Q: The target is the core-binding domain of Staphylococcus aureus tyrosine recombinase XerD: METIIEEYLRFIQIEKGLSSNTIGAYRRDLKKYQDYMTEHHISHIDFIDRQLIQECLGHLIDQGQSAKSIARFISTIRSFHQFAI

The starting antibody Fv, numbered sequentially along each chain, is: VH: EVQLVESGGGLVQPGGSLRLSCAASGFTFGDYYMNWVRQAPGKGLEWVGEIKLKARSSTTHYAESVKGRFTISRDDSKNSLYLQMNSLKTEDTAVYYCARFPDFGFGLSRDRNKEVPWGQGTTVTVSS VL: DIVMTQTPLSLSVTPGQPASISCKSSQSLLDVLGILGLNWVLQKPGQSPQRLIYEASNRFSGVPDRFSGSGSGTDFTLKISRVEAEDVGVYYCMQNFSLPTFGQGTKLEIK

Backbone model:
């Protein structure tokens, strides 16, 4: 999973021309995502299900993440999963 | 050759107990949520409960009608799903199916279009 | 619990004619990733349920293209463009947005 995350971040940097600040924000979001999946013993993107994603979002909300951070996180993981197809 | 095969059904008296089994083959059983669904004679499908994968601590959820009486478990080393039914009532009379529901999303499913057939079911009759 | 309401509960169709089945949920089935947690299942007489449609509109492998699903939010439709004799059975919508629930079923018969 770490390898495909780095491929995605390289893709959006090169193909989308996004700023280093934007790439950094996406990297932080995907780090939270990867850490949650690792804690739940999910090492491959194909094994992530919808319920696990919803639980991950609930976890981040319970940790006090802002609505803006949650919205960005959702956008990030949606874009990441679309890339990984 | 993906299969789900239920067994363990039979005739039991009210207040009795029965354990159902579901043998899975043709997919990596431990990677999926599994479900029990039942169908009373002449009635529609009713979800009974789910069990999450081992990585999710095999957490279970149940329909209100069976909560406290039914327990779902799994043994991933045997590719097997179980339903322990206690304090059985006549309204528990049904054909019981194990099922793997679609957990599809964009990029979330390994077997996005692959059919995982329902089992043939096992009949439980709760009668005096 | 999310209540799933199907209409009609029974449908009689001349072979070769279209059929349409409606399913309405008590709340939106659209998740945060933009995915609809709505499925269609067919149970033929004397058989186990079989899967037809996932994510509201996607056919499972092996399902004929005369079956199509559509819908949004709370309102969903299964259409059969030309009903065939083997399409007889009970059609259920089922949501897996949360803890799964089924509609009451729609019995499809041939006139």
């Amino acid at each position: 999973m770490e390898t495909i995350i780095e491929e995605y971040l390289r893709f959006i940097q090169i193909e989308k021309g996004l700023s280093s600040n934007t790439i950094g924000a996406y990297r932080r979001d995907l780090k939270k995502y990867q850490d949650y999946m690792t804690e739940h013993h999910i090492s491959h993107i194909d094994f992530i299900d919808r319920q696990l994603i919803q639980e991950c979002l609930g976890h981040l909300i319970d940790q006090g993440q802002s609505a803006k951070s949650i919205a960005r996180f959702i956008s990030t993981i949606r874009s990441f999963h679309q890339f990984a197809i | 050759e993906v299969q789900l095969v239920e067994s363990g059904g039979g005739l039991v008296q009210p207040g009795g107990s029965l354990r159902l089994s579901c043998a899975a083959s043709g997919f990596t059983f431990g990677d999926y949520y599994m479900n029990w669904v039942r169908q009373a004679p002449g009635k529609g499908l009713e979800w009974v409960g789910e069990i999450k994968l081992k990585a999710r601590s095999s957490t279970t959820h149940y329909a209100e009608s069976v909560k406290g009486r039914f327990t779902i478990s799994r043994d991933d080393s045997k590719n097997s799903l179980y339903l322990q039914m206690n304090s059985l009532k006549t309204e528990d009379t049904a054909v019981y199916y194990c099922a793997r529901f679609p957990d599809f999303g964009f990029g979330l499913s390994r077997d996005r279009n692959k059919e995982v057939p329902w089992g043939q079911g096992t009949t439980v009759t709760v009668s005096s | 619990d999310i209540v799933m309401t199907q209409t009609p509960l029974s449908l009689s169709v001349t072979p070769g004619q279209p059929a349409s089945i409606s399913c309405k949920s008590s709340q939106s089935l659209l998740d945060v990733l933009g995915i609809l947690g709505l499925n269609w299942v067919l149970q033929k007489p004397g058989q186990s349920p079989q899967r037809l449609i996932y994510e509201a509109s996607n056919r499972f492998s092996g399902v004929p293209d005369r079956f199509s699903g559509s819908g949004s939010g709370t309102d969903f439709t299964l259409k059969i463009s030309r009903v065939e004799a083997e399409d007889v059975g009970v059609y259920y919508c089922m949501q897996n947005f949360s803890l799964p629930t089924f509609g009451q079923g729609t019995k499809l018969e041939i006139k």

Where do they meet?

A: On a largely helical surface. Heavy-chain loops lie around target Asp49 and Gln51, while light-chain loops cover target Arg50, Ile53, Leu57 and Ile77. All structures and binding effects here are computed, not measured.

Q: I'm tempted to drop heavy-chain Gly105Arg with light-chain Gly37Ala. Would I miss a better binder?

A: Yes, predicted binding improves, making this the running best. Heavy-chain Arg105 grazes target Asp46, where glycine had no stable contact, and light-chain position 37 still brushes target Arg50. Heavy-chain Phe104 newly meets target Asp49 and Ile53, so the benefit may be indirect.

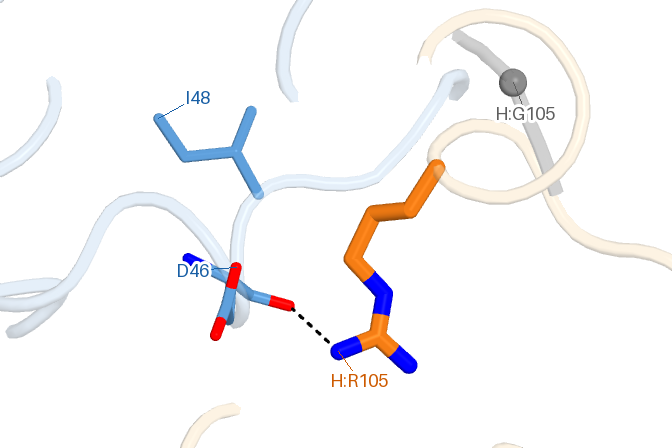
Heavy-chain Gly105Arg, old side chain gray and new orange, with target Asp46 and Ile48 in blue. These views use one predicted model apiece and draw its polar contacts as dashes; only those that persist from model to model count as bonds in the text.

Q: How does heavy-chain Arg112Met compare with the running best?

A: It is predicted to bind similarly. Arginine skims target Ile85, whereas methionine rests against target Asp46 and Phe47. Ties are not carried forward.

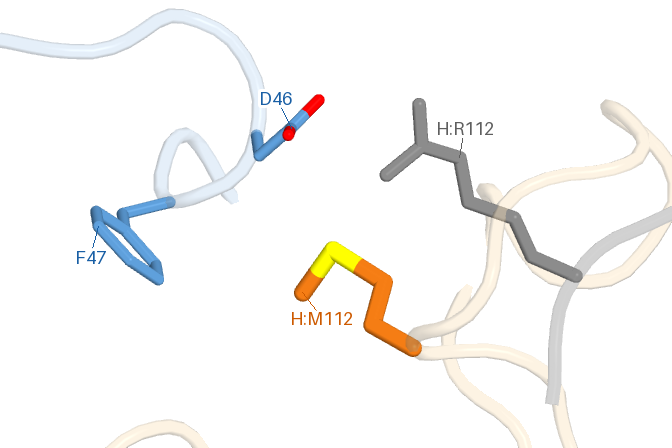
Heavy-chain Arg112Met with target Asp46 and Phe47.

Q: Predict the effect of light-chain Leu33Ile on complex formation.

A: Little change is expected. Both hydrophobic isomers sit against target Ile53 and Ile77 and keep a backbone hydrogen bond to target Arg78.

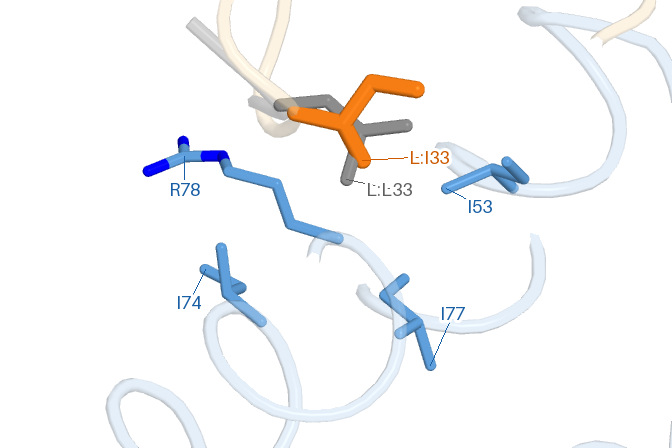
Light-chain Leu33Ile with target Ile53, Ile74, Ile77 and Arg78.

Q: Is binding preserved, improved or reduced by heavy-chain Arg56Lys with light-chain Gly34Arg?

A: Greatly reduced, in the prediction. Beforehand, heavy-chain Arg56 forms salt bridges with target Asp49 and Glu55, and light-chain Gly34 brushes target Arg78. A new arginine there could bring crowding and repulsion, but the variant cannot be placed reliably.

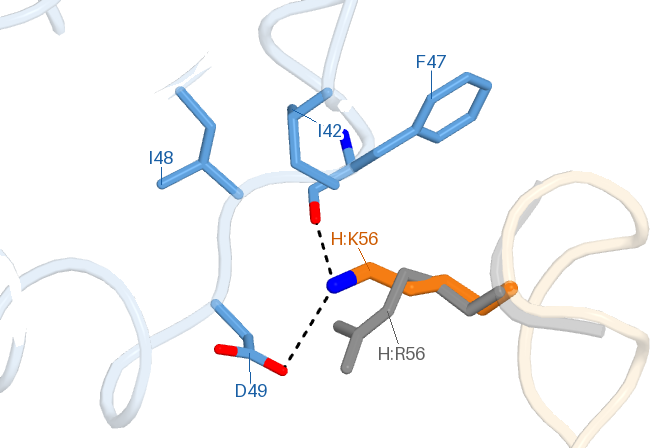
Heavy-chain Arg56Lys with target Ile42, Phe47, Ile48 and Asp49.

Q: Would skipping heavy-chain Arg105Gln with light-chain Leu33Glu/Asn96Glu cost me a better binder?

A: No, predicted binding falls sharply, leaving no trustworthy structure. Light-chain Leu33 normally lies against target isoleucines, and light-chain Asn96 makes a backbone hydrogen bond to target Arg50. Burying a charge among those isoleucines may hurt, though no replacement is isolated.

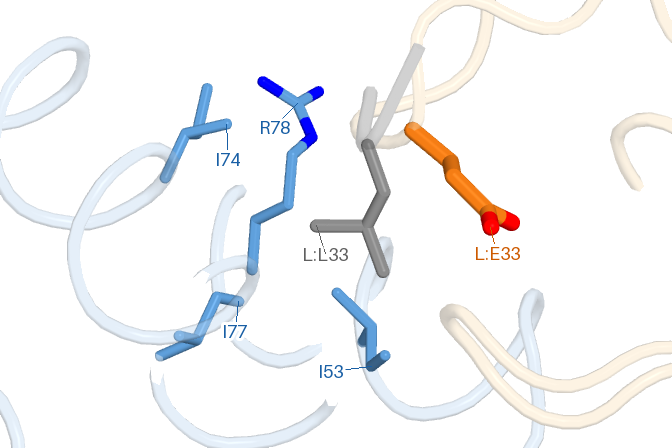
Light-chain Leu33Glu with target Ile53, Ile74, Ile77 and Arg78.

Q: Describe how heavy-chain Lys52Asn binds relative to the running best.

A: About equally, as modelled. Lysine's hydrogen bond to target Gln51 gives way to asparagine's with target Asp49, plausibly an even trade.

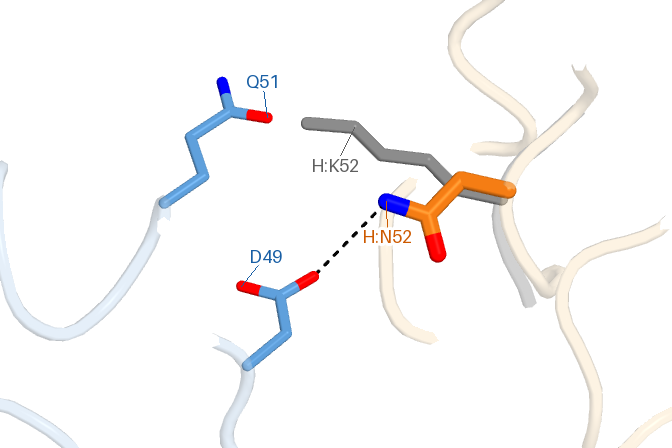
Heavy-chain Lys52Asn with target Asp49 and Gln51.

Q: What should heavy-chain Tyr33Arg/Phe104Arg with light-chain Leu33Ile do to complex formation?

A: It is predicted to be disfavoured. Heavy-chain Arg33 replaces tyrosine's hydrogen bond to target Asp49 with a salt bridge, but heavy-chain position 104 loses its packing against target Ile48, Asp49, Arg50 and Ile53. The antibody shifts, and light-chain position 33 leaves the isoleucines. Since light-chain Leu33Ile alone is neutral, the arginines probably contribute.

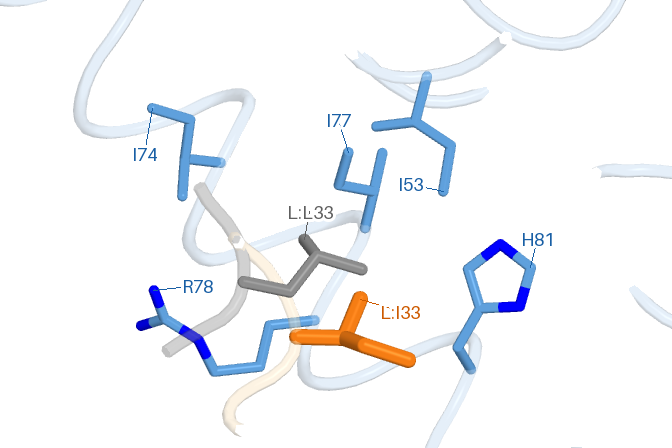
Light-chain Leu33Ile with target Ile53, Ile77, Arg78 and His81.

Q: Does heavy-chain Arg56Leu preserve, improve or reduce binding?

A: It improves predicted binding and joins the running best. Leucine gives up the salt bridges to target Asp49 and Glu55 and simply rests against Asp49. Heavy-chain Lys52 now pairs with that aspartate, perhaps making arginine's charge unnecessary.

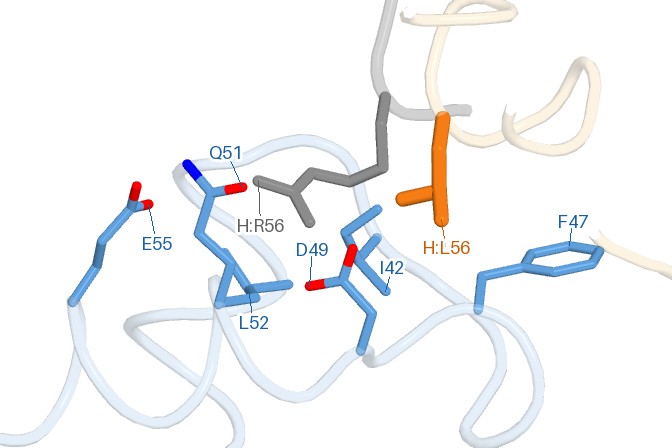
Heavy-chain Arg56Leu with target Ile42, Asp49, Leu52 and Glu55.

Q: If I drop heavy-chain Phe106Ser with light-chain Asp31Gln, do I miss an improvement?

A: No, computed binding is far weaker, with no dependable placement. The replacements remove a ring lying against target His81 and Ile85, and the charge paired with target Arg50. Either loss could matter.

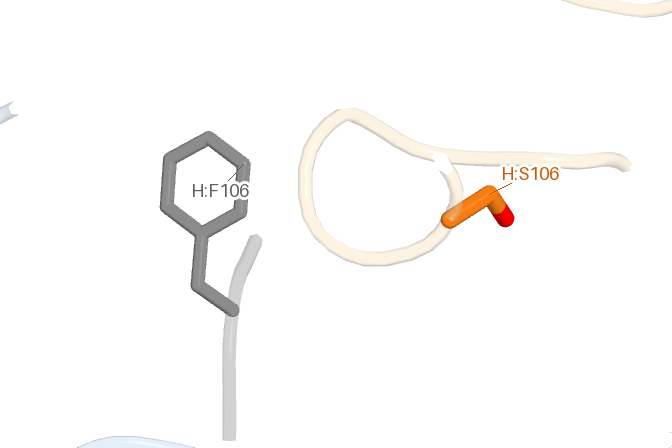
Heavy-chain Phe106Ser, with no target residue near enough to draw.

Q: How does heavy-chain Lys52His compare?

A: It is predicted to bind far more weakly, and no credible complex emerges. Lysine supplies a salt bridge to target Asp49 and a hydrogen bond to target Gln51, which shorter, mostly neutral histidine may not sustain. Asparagine is tolerated in the earlier round, but with heavy-chain Arg56 still supplying a charge.

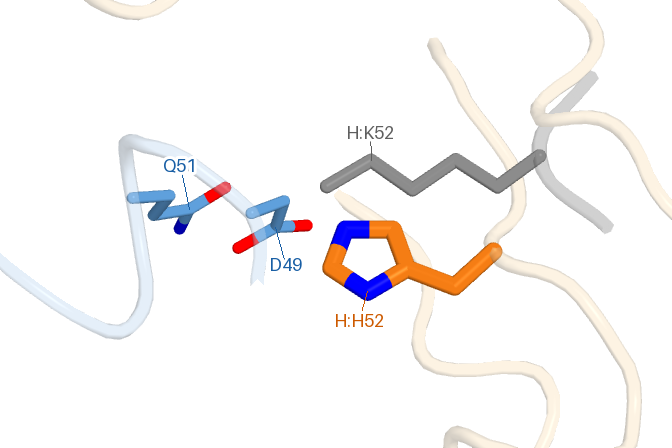
Heavy-chain Lys52His with target Asp49 and Gln51.

Q: Predict complex formation for heavy-chain Leu56Tyr with light-chain Val32Tyr.

A: It is expected to stay about level. The heavy-chain tyrosine adds hydrogen bonds to the backbone of target Phe47 and Asp49, and the light-chain tyrosine trades target Ile53 for Gln54 and Ile74. Heavy-chain Ala55 and Phe106 lose packing, possibly cancelling the gains.

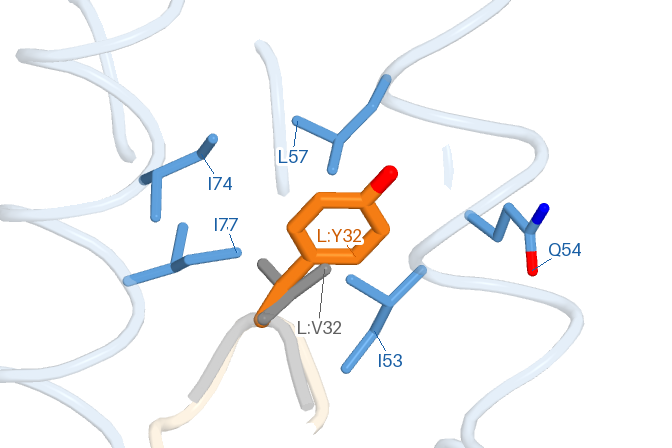
Light-chain Val32Tyr with target Ile53, Gln54, Leu57 and Ile74.

Q: Is binding preserved, improved or reduced after heavy-chain Phe106Gln?

A: Preserved, by prediction. The ring's contacts with target His81 and Ile85 vanish, while heavy-chain Arg105 gains hydrogen bonds to target Ile48 and His81. The ring seems dispensable, casting suspicion on light-chain Asp31Gln earlier, although serine may behave differently from glutamine.

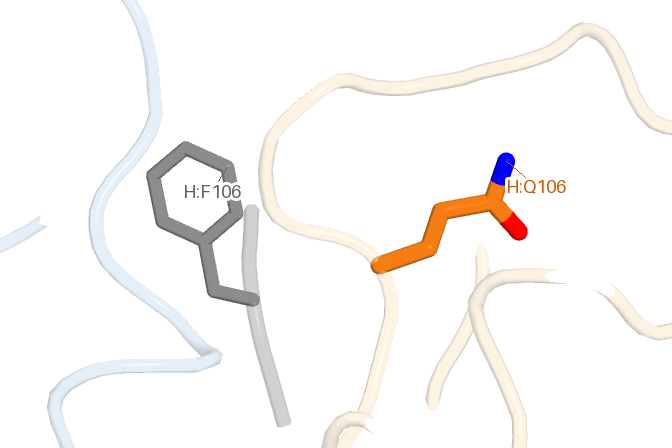
Heavy-chain Phe106Gln, with no target residue within drawing range.

Q: Suppose I leave out heavy-chain Ala55Val/Asp103Glu/Phe106Val. Am I losing a better binder?

A: Yes, it is predicted to bind better and becomes the running best. Heavy-chain position 106 leaves target His81 and Ile85 for Arg50 and Ile53, adding a backbone-to-backbone hydrogen bond with target Ile48. Heavy-chain position 55 moves from target Phe47 to His41, and heavy-chain position 103 still lacks a lasting contact. A smaller residue at 106 may let the loop settle closer, but the credit belongs to the set.

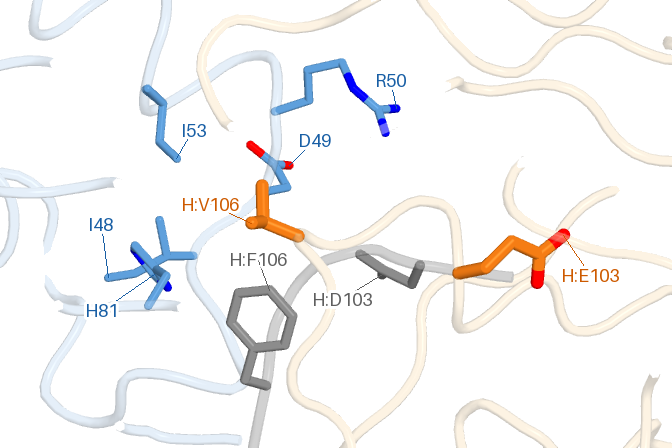
Heavy-chain Asp103Glu/Phe106Val with target Ile48, Arg50, Ile53 and His81.

Q: How does heavy-chain Leu53Ile/Leu108Arg/Ser109Ala bind by comparison?

A: Predicted binding is similar. Heavy-chain position 53 stays against target Phe47, and the other two lose only glancing contact with target Asp46.

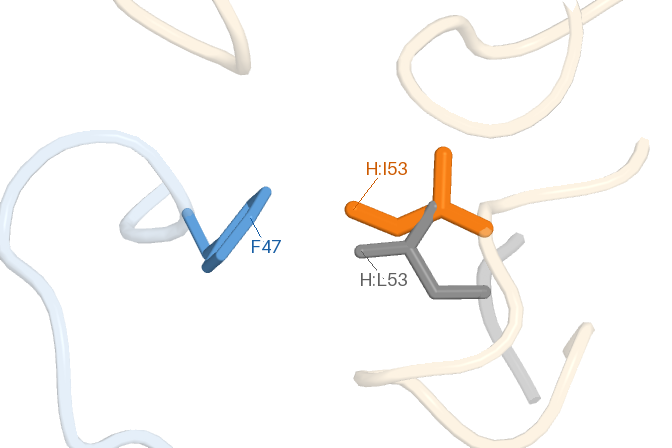
Heavy-chain Leu53Ile with target Phe47.

Q: What is the forecast for heavy-chain Val55Pro with light-chain Phe97Tyr?

A: Complex formation is predicted to be essentially unaffected. Tyrosine sits more firmly against target Arg50 and hydrogen-bonds to target Gln54, while proline loosens contact with target His41, perhaps offsetting that.

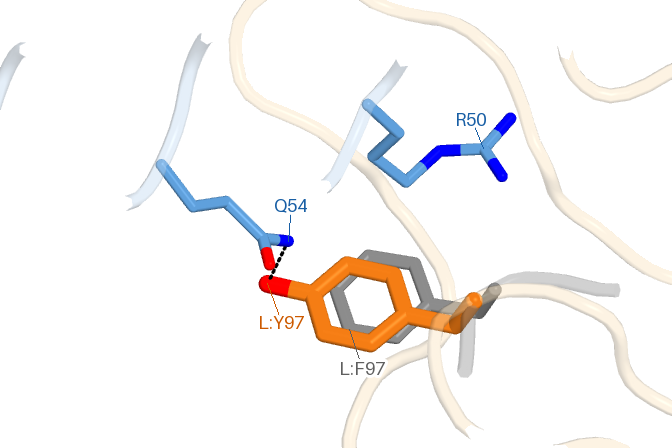
Light-chain Phe97Tyr with target Arg50 and Gln54.

Q: Does binding hold, rise or fall with heavy-chain Val55Thr/Phe104Tyr/Val106Met?

A: It holds, as computed. Threonine leaves target His41, tyrosine leans further onto target Arg50, and methionine exchanges valine's contacts for target His81 and Ile85. New polar links from heavy-chain Arg105 and Arg112 to target Asp46 may compensate.

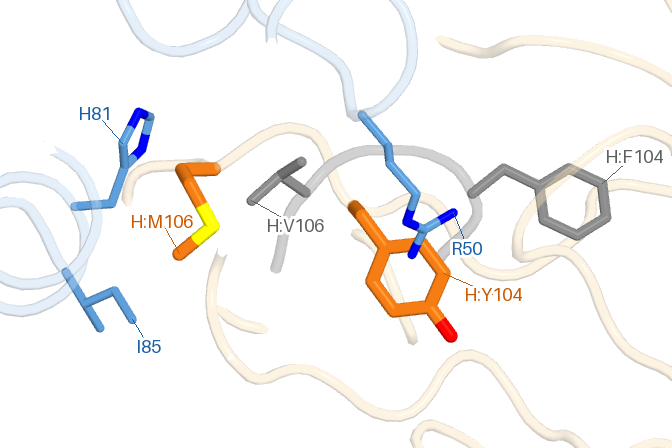
Heavy-chain Phe104Tyr/Val106Met with target Arg50, His81 and Ile85.

Q: Would dropping heavy-chain Ser109Phe mean missing a better binder?

A: No, expected binding is about the same. Serine grazes target Asp46, whereas phenylalanine reaches target Ala84 and Ile85, but other contacts with target His41, Phe47 and Leu57 are lost.

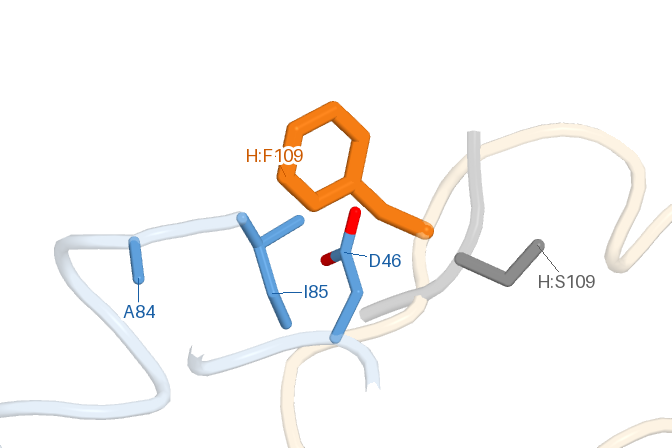
Heavy-chain Ser109Phe with target Asp46, Ala84 and Ile85.

Q: Which design is best overall?

A: The one carrying heavy-chain Ala55Val/Arg56Leu/Asp103Glu/Gly105Arg/Phe106Val and light-chain Gly37Ala: VH: EVQLVESGGGLVQPGGSLRLSCAASGFTFGDYYMNWVRQAPGKGLEWVGEIKLKVLSSTTHYAESVKGRFTISRDDSKNSLYLQMNSLKTEDTAVYYCARFPEFRVGLSRDRNKEVPWGQGTTVTVSS VL: DIVMTQTPLSLSVTPGQPASISCKSSQSLLDVLGILALNWVLQKPGQSPQRLIYEASNRFSGVPDRFSGSGSGTDFTLKISRVEAEDVGVYYCMQNFSLPTFGQGTKLEIK

It is predicted to bind far better than the start, with moderate confidence in its interface.

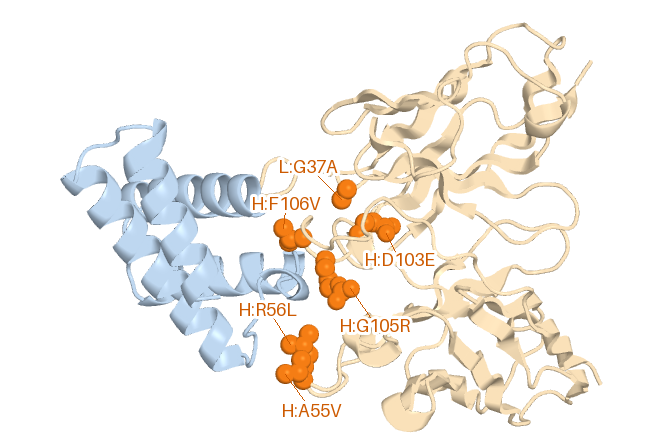
The final complex, target pale blue and binder pale orange, with changed side chains as orange spheres.

Q: What does this target want from a binder?

A: The predictions favour polar partners at the centre of the site: heavy-chain Tyr33 and Lys52 for target Asp49, and acidic light-chain Asp31 for target Arg50. Around these they favour hydrophobic side chains, with light-chain Val32 and Leu33 covering target Ile53, Leu57 and Ile77, and heavy-chain Leu53, Val55 and Leu56 meeting target Phe47, His41 and Ile42. Compact heavy-chain Val106 fits beside target Ile48, though that position tolerates alternatives.

They disfavour histidine at heavy-chain 52. Judging only from combined replacements, they also argue against charge at light-chain 33 or 34 or heavy-chain 104, and against neutralising light-chain Asp31. Added aromatic contacts at the edges tend to come with losses elsewhere and no predicted gain.